# Nanobody variants against a bacterial KTSC domain-containing protein

The target is a bacterial KTSC domain-containing protein, possibly one domain of a longer chain. Its site combines hydrophobic strand residues with an alanine-rich helix and a few charged side chains.

Target sequence: MQRRHTDVYVSRSERYAIGIEEVGGSFYVSFPVSNSLCDYEEFYTITAAQFAAFRANPAAALPFVNACRRHEHDDLLVYPPGSQRGIPS

Starting nanobody: EVQLVESGGGLVQPGGSLRLSCAASGFSFSGIYIIGWVRRAPGKGEELVAYIFPKVGLTWYADSVKGRFTISADISKNTAYLQMNSLRVEDTAVYYCARDSGNIEGPLTWEYWGQGTLVTVSS

The target's strands supply V8, V10, I20 and F27, its helix A48, F51, A52, R55 and A56, and its loops R12 and E22. The binder meets them through CDR2 and CDR3. Numbering is sequential along each chain.

All structures and outcomes here are computed, so they are plausible guesses rather than measurements. Each candidate changes the best binder so far, called the template.

## 1. K55->V and L58->K

In CDR2, binder K55 forms a salt bridge with target E22, and L58 rests against target F27, A48, F51 and A52. With both replaced, the modelled interaction gets much weaker. No reliable pose emerges. Losing the charge pair and putting lysine into a hydrophobic patch could both contribute.

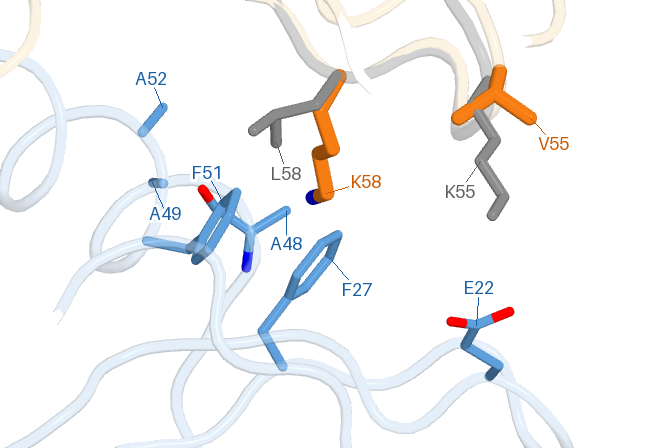
L58->K and K55->V laid onto the template's pose, with old side chains gray, new ones orange, and target residues including E22, F27 and F51 blue. The close-ups each come from a single predicted structure, whose polar contacts are dashed; some don't hold up in repeat predictions, and the text doesn't count them.

## 2. V56->Y and I104->L

Binder V56 in CDR2 touches target I20 and F27. I104 in CDR3 touches target V8 and V10 and shares a backbone hydrogen bond with V10. The candidate scores about level with the template, which stays. Y56 keeps only target I20, L104 keeps target V8 and the backbone bond, and binder K55 loses its salt bridge. The changes may be individually neutral or may offset each other.

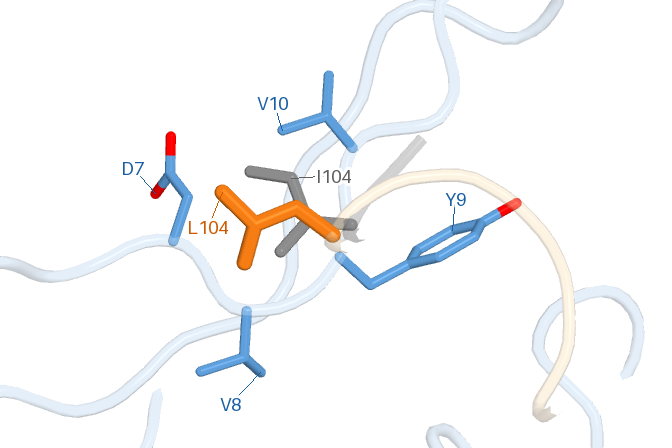
I104->L beside target D7 through V10.

## 3. L58->H

Histidine replaces the binder leucine that meets target F27, A48, F51 and A52. This comes out far behind in the prediction, with no dependable placement. A polar ring probably suits this nonpolar patch poorly.

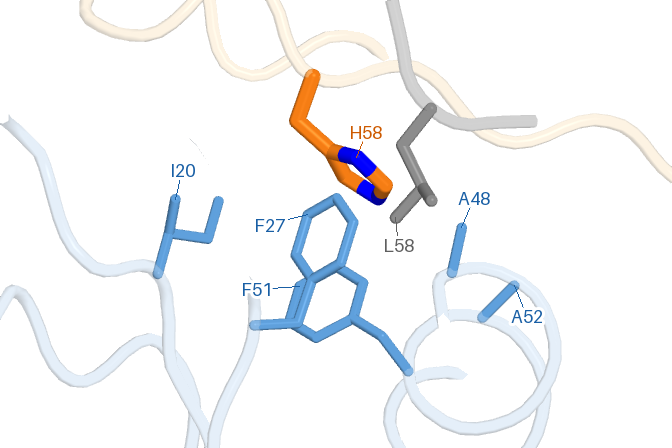
L58->H with target I20, F27, A48, F51 and A52.

## 4. G106->V

Binder G106 in CDR3 hydrogen-bonds through its backbone to target R55. Valine leaves the modelled interaction essentially unchanged and is not kept. V106 only grazes target Y9 and R55. However, binder I34 now contacts target R55, binder D100 forms a salt bridge with it, and binder P107 meets target P58. These gains may compensate for the missing bond.

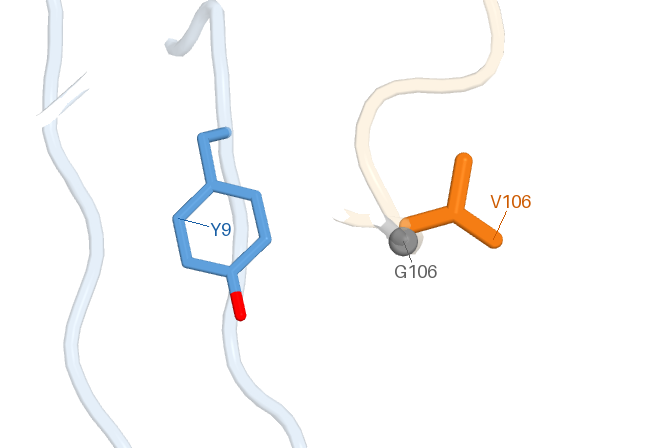
G106->V near target Y9.

## 5. F53->Y and L108->F

Binder F53 in CDR2 sits among target V8, I20 and F51, while L108 in CDR3 leans on target R55. The pair scores below the template, and its pose is uncertain. A hydroxyl in nonpolar surroundings or a crowding ring at 108 could be responsible.

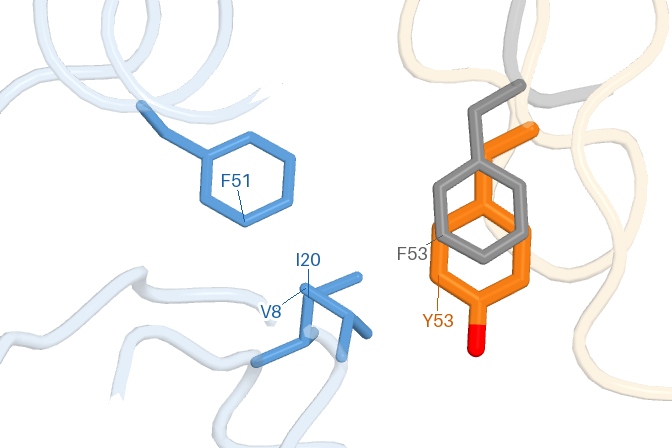
F53->Y with target V8, I20 and F51.

## 6. L58->Y and G106->W

Aromatic residues replace binder L58, which lies between target F27 and the helix, and G106, whose backbone bonds to target R55. The modelled interaction becomes far weaker, with no trustworthy pose. Excess bulk is a likely cause, although the two effects cannot be separated.

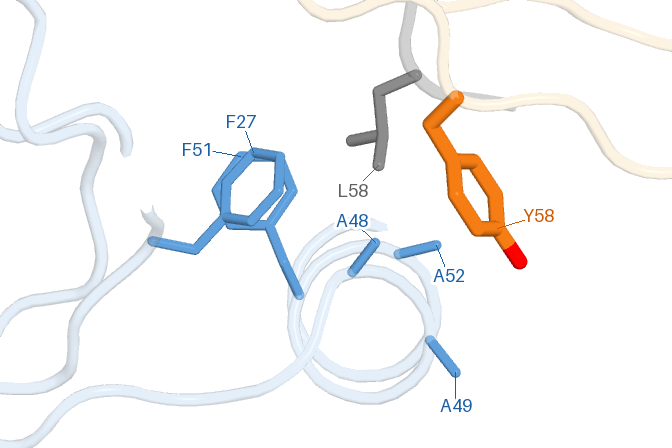
L58->Y with target F27, A48, A49, F51 and A52.

## 7. L58->V and I104->L

Binder L58 contacts target F27, A48, F51 and A52, and I104 lies along target V8 and V10. This candidate comes out ahead in the prediction, and both changes enter the template. V58 gives up target A48 but holds the others, while L104 preserves isoleucine's contacts and backbone bond. A smaller hydrophobic residue may sit more comfortably against the helix, though the contacts alone do not explain the gain.

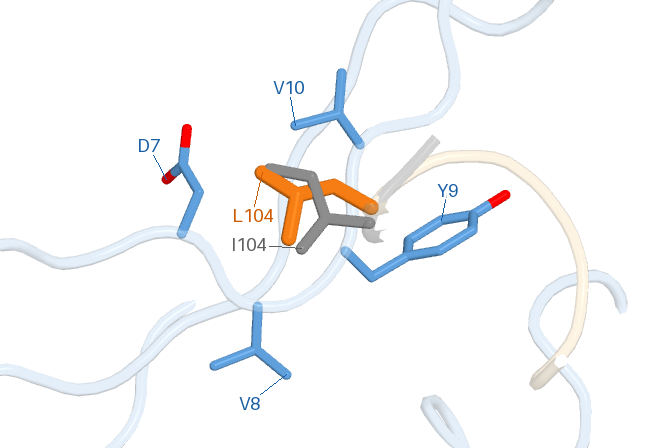
I104->L alongside target D7, V8, Y9 and V10.

## 8. V56->Y

Tyrosine again replaces binder V56, the neighbor of target I20 and F27. The modelled interaction gets stronger, and Y56 is carried forward.

Tyrosine retains both contacts and adds a hydrogen bond to target E22, while binder N103 gains a backbone bond to target R55. These bonds apparently outweigh the contacts lost by binder Y51 with target R55 and binder F53 with target V8, along with binder K55's salt bridge. This design differs from candidate 2 only at position 58, which supports valine over leucine there.

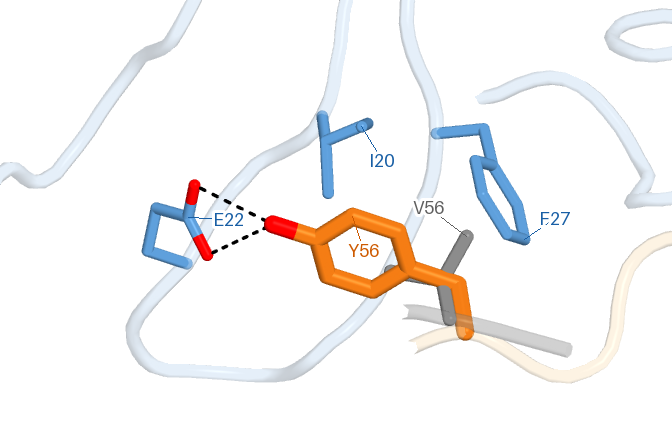
V56->Y with target I20, E22 and F27.

## 9. Y51->M and Y56->L

Binder Y51 in CDR2 touches target A52 and A56 and hydrogen-bonds to the A52 backbone. Binder Y56 engages target I20, F27 and E22. The candidate scores far below the template. M51 meets target R55 and A56, and L56 meets target I20 and F51, but neither side chain replaces the tyrosine's hydrogen bond, which probably matters. Binder F53 also loses target I20, and binder N103 its backbone bond.

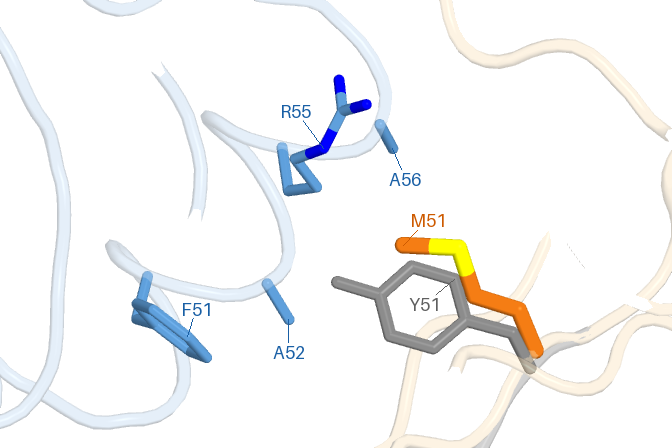
Y51->M with target F51, A52, R55 and A56.

## 10. K55->R and L104->I

Binder K55 now only brushes target E22, while L104 contacts target V8 and V10. The result scores above the template and replaces it.

Binder R55 restores the salt bridge with target E22, and I104 keeps the strand contacts. Binder F53 trades target I20 for V8, and Y56 trades target F27 for closer contact with E22. Arginine's reach may let it share the glutamate with Y56, but isoleucine could also contribute.

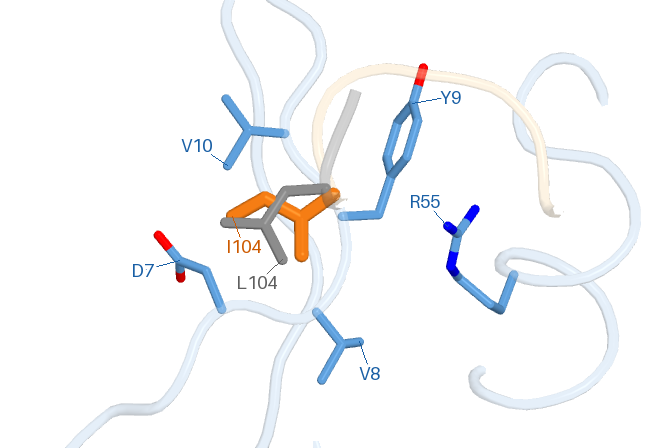
L104->I with target D7 through V10 and R55.

## 11. F29->L and I104->L

Binder F29 in CDR1 has no consistent target contact, whereas I104 lies against target V8 and V10. The prediction puts this candidate far behind. L29 likewise makes no lasting contact. L104 keeps target V8 and the backbone bond but loses side-chain contact with target V10, and binder R55 loses its salt bridge. F29 may support the binding loops from within, though this pair cannot establish that.

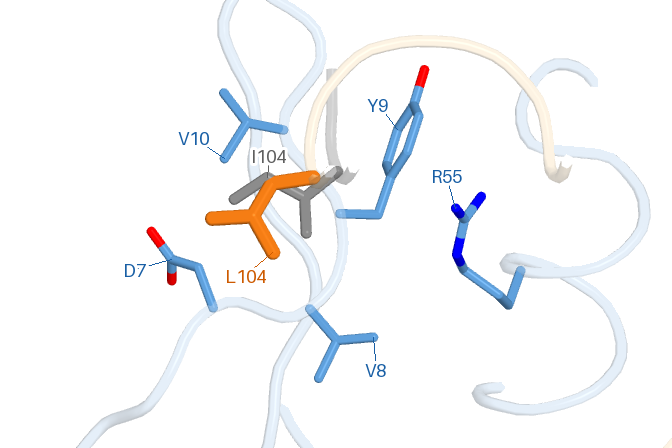
I104->L with target D7 through V10 and R55.

## 12. F53->L and V58->Y

Binder F53 touches target V8 and F51, and V58 touches target F27, F51 and A52. Changing both makes the modelled interaction much weaker and leaves the pose unresolved. As in candidate 6, tyrosine may be too large for position 58, and removing the ring at 53 may add to the cost.

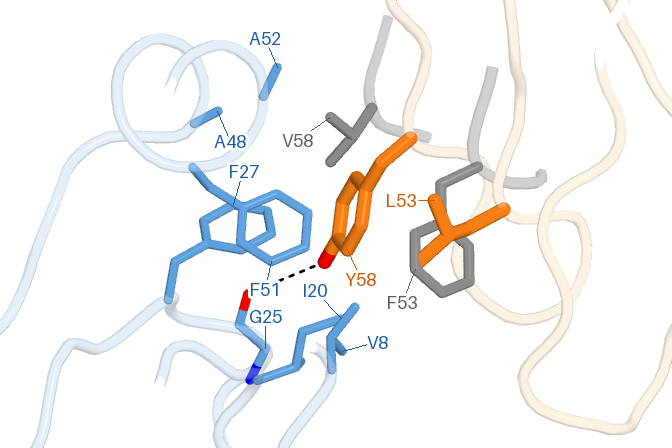
V58->Y and F53->L among target residues including V8, I20, F27 and F51.

## 13. I104->D

Aspartate replaces binder I104, which covers target V8 and V10. It scores below the template. D104 maintains the backbone bond and still touches target V8, but no longer rests against V10. A short, charged side chain is probably a poor partner for these valines.

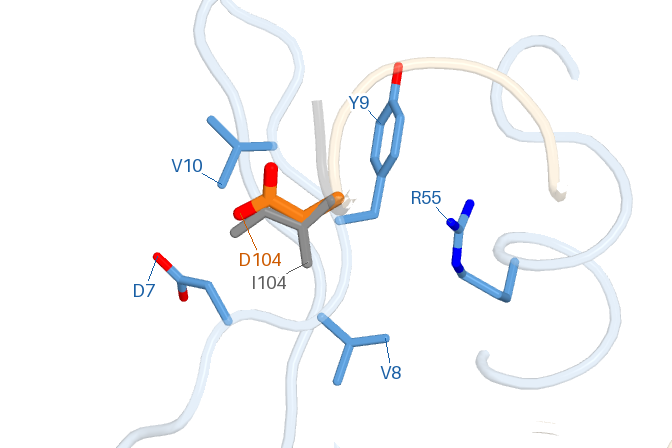
I104->D with target D7 through V10 and R55.

## 14. G106->F

Binder G106, with its backbone bond to target R55, becomes phenylalanine. The candidate comes out far behind in the prediction.

F106 finds no stable target partner. Binder I34, F53 and Y56 gain target R55, I20 and F27, respectively. Meanwhile binder Y51 loses target A56, F53 loses target V8, and Y56 loses its hydrogen bond to target E22. Since valine is tolerated in candidate 4, the larger ring may be shifting the whole interface.

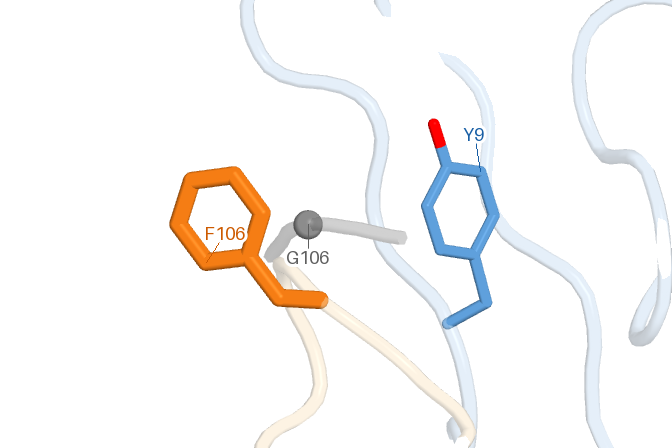
G106->F near target Y9.

## 15. Y56->I and I104->G

Binder Y56 touches target I20 and hydrogen-bonds to E22, while I104 meets target V8 and V10. The modelled interaction weakens sharply. I56 contacts target I20, F27 and F51 but cannot bond to E22. G104 keeps only its backbone bond, and binder N103 loses its bond to target R55. Lost polar contacts, uncovered valines and a more flexible loop could all play a part.

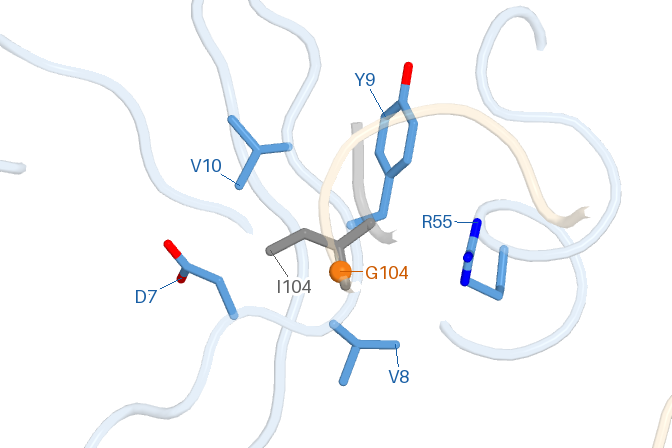
I104->G with target D7 through V10 and R55.

## 16. R55->Y

Tyrosine replaces binder R55, the salt-bridge partner of target E22. This scores below the template. Y55 makes only marginal contact with that glutamate, so the missing positive charge is the likely reason.

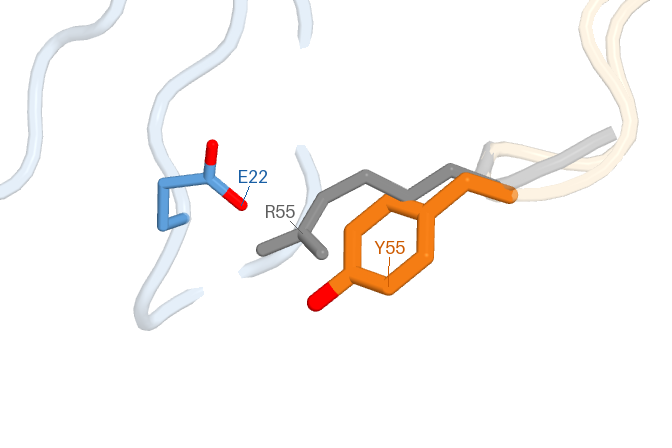
Binder R55->Y beside target E22.

## The best design and what the target wants

Candidate 10 is the best overall and scores far above the start in the prediction. Its net changes are K55->R, V56->Y and L58->V, all in CDR2.

Final sequence: EVQLVESGGGLVQPGGSLRLSCAASGFSFSGIYIIGWVRRAPGKGEELVAYIFPRYGVTWYADSVKGRFTISADISKNTAYLQMNSLRVEDTAVYYCARDSGNIEGPLTWEYWGQGTLVTVSS

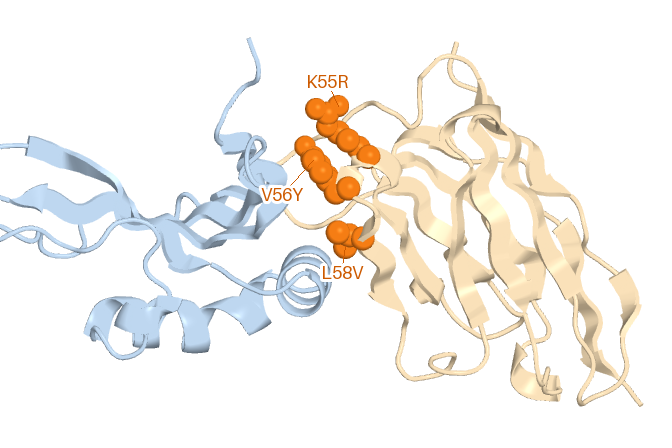
The final complex, with the target pale blue, the binder pale orange, and side chains that differ from the start as orange spheres.

In CDR2, the predictions favor a small hydrophobic residue at binder 58 against target F27, F51 and A52, with arginine at 55 and tyrosine at 56 sharing target E22. Binder Y51, F53 and W60 provide aromatic contact with the helix, although Y51 and F53 are changed only in pairs and W60 is untested.

In CDR3, they favor a branched hydrophobic residue at binder 104, covering target V8 and V10 while its backbone bonds to the strand. Binder N103, G106 and L108 engage target R55, and E105 pairs with target R12. Of those four, only G106 is varied.

The predictions argue against polar, charged or bulky residues at binder 58, large rings at 106 and aspartate at 104. On evidence from paired changes only, they also discourage glycine at 104, removing the tyrosine hydrogen bonds at 51 and 56, and treating F29 as free to change.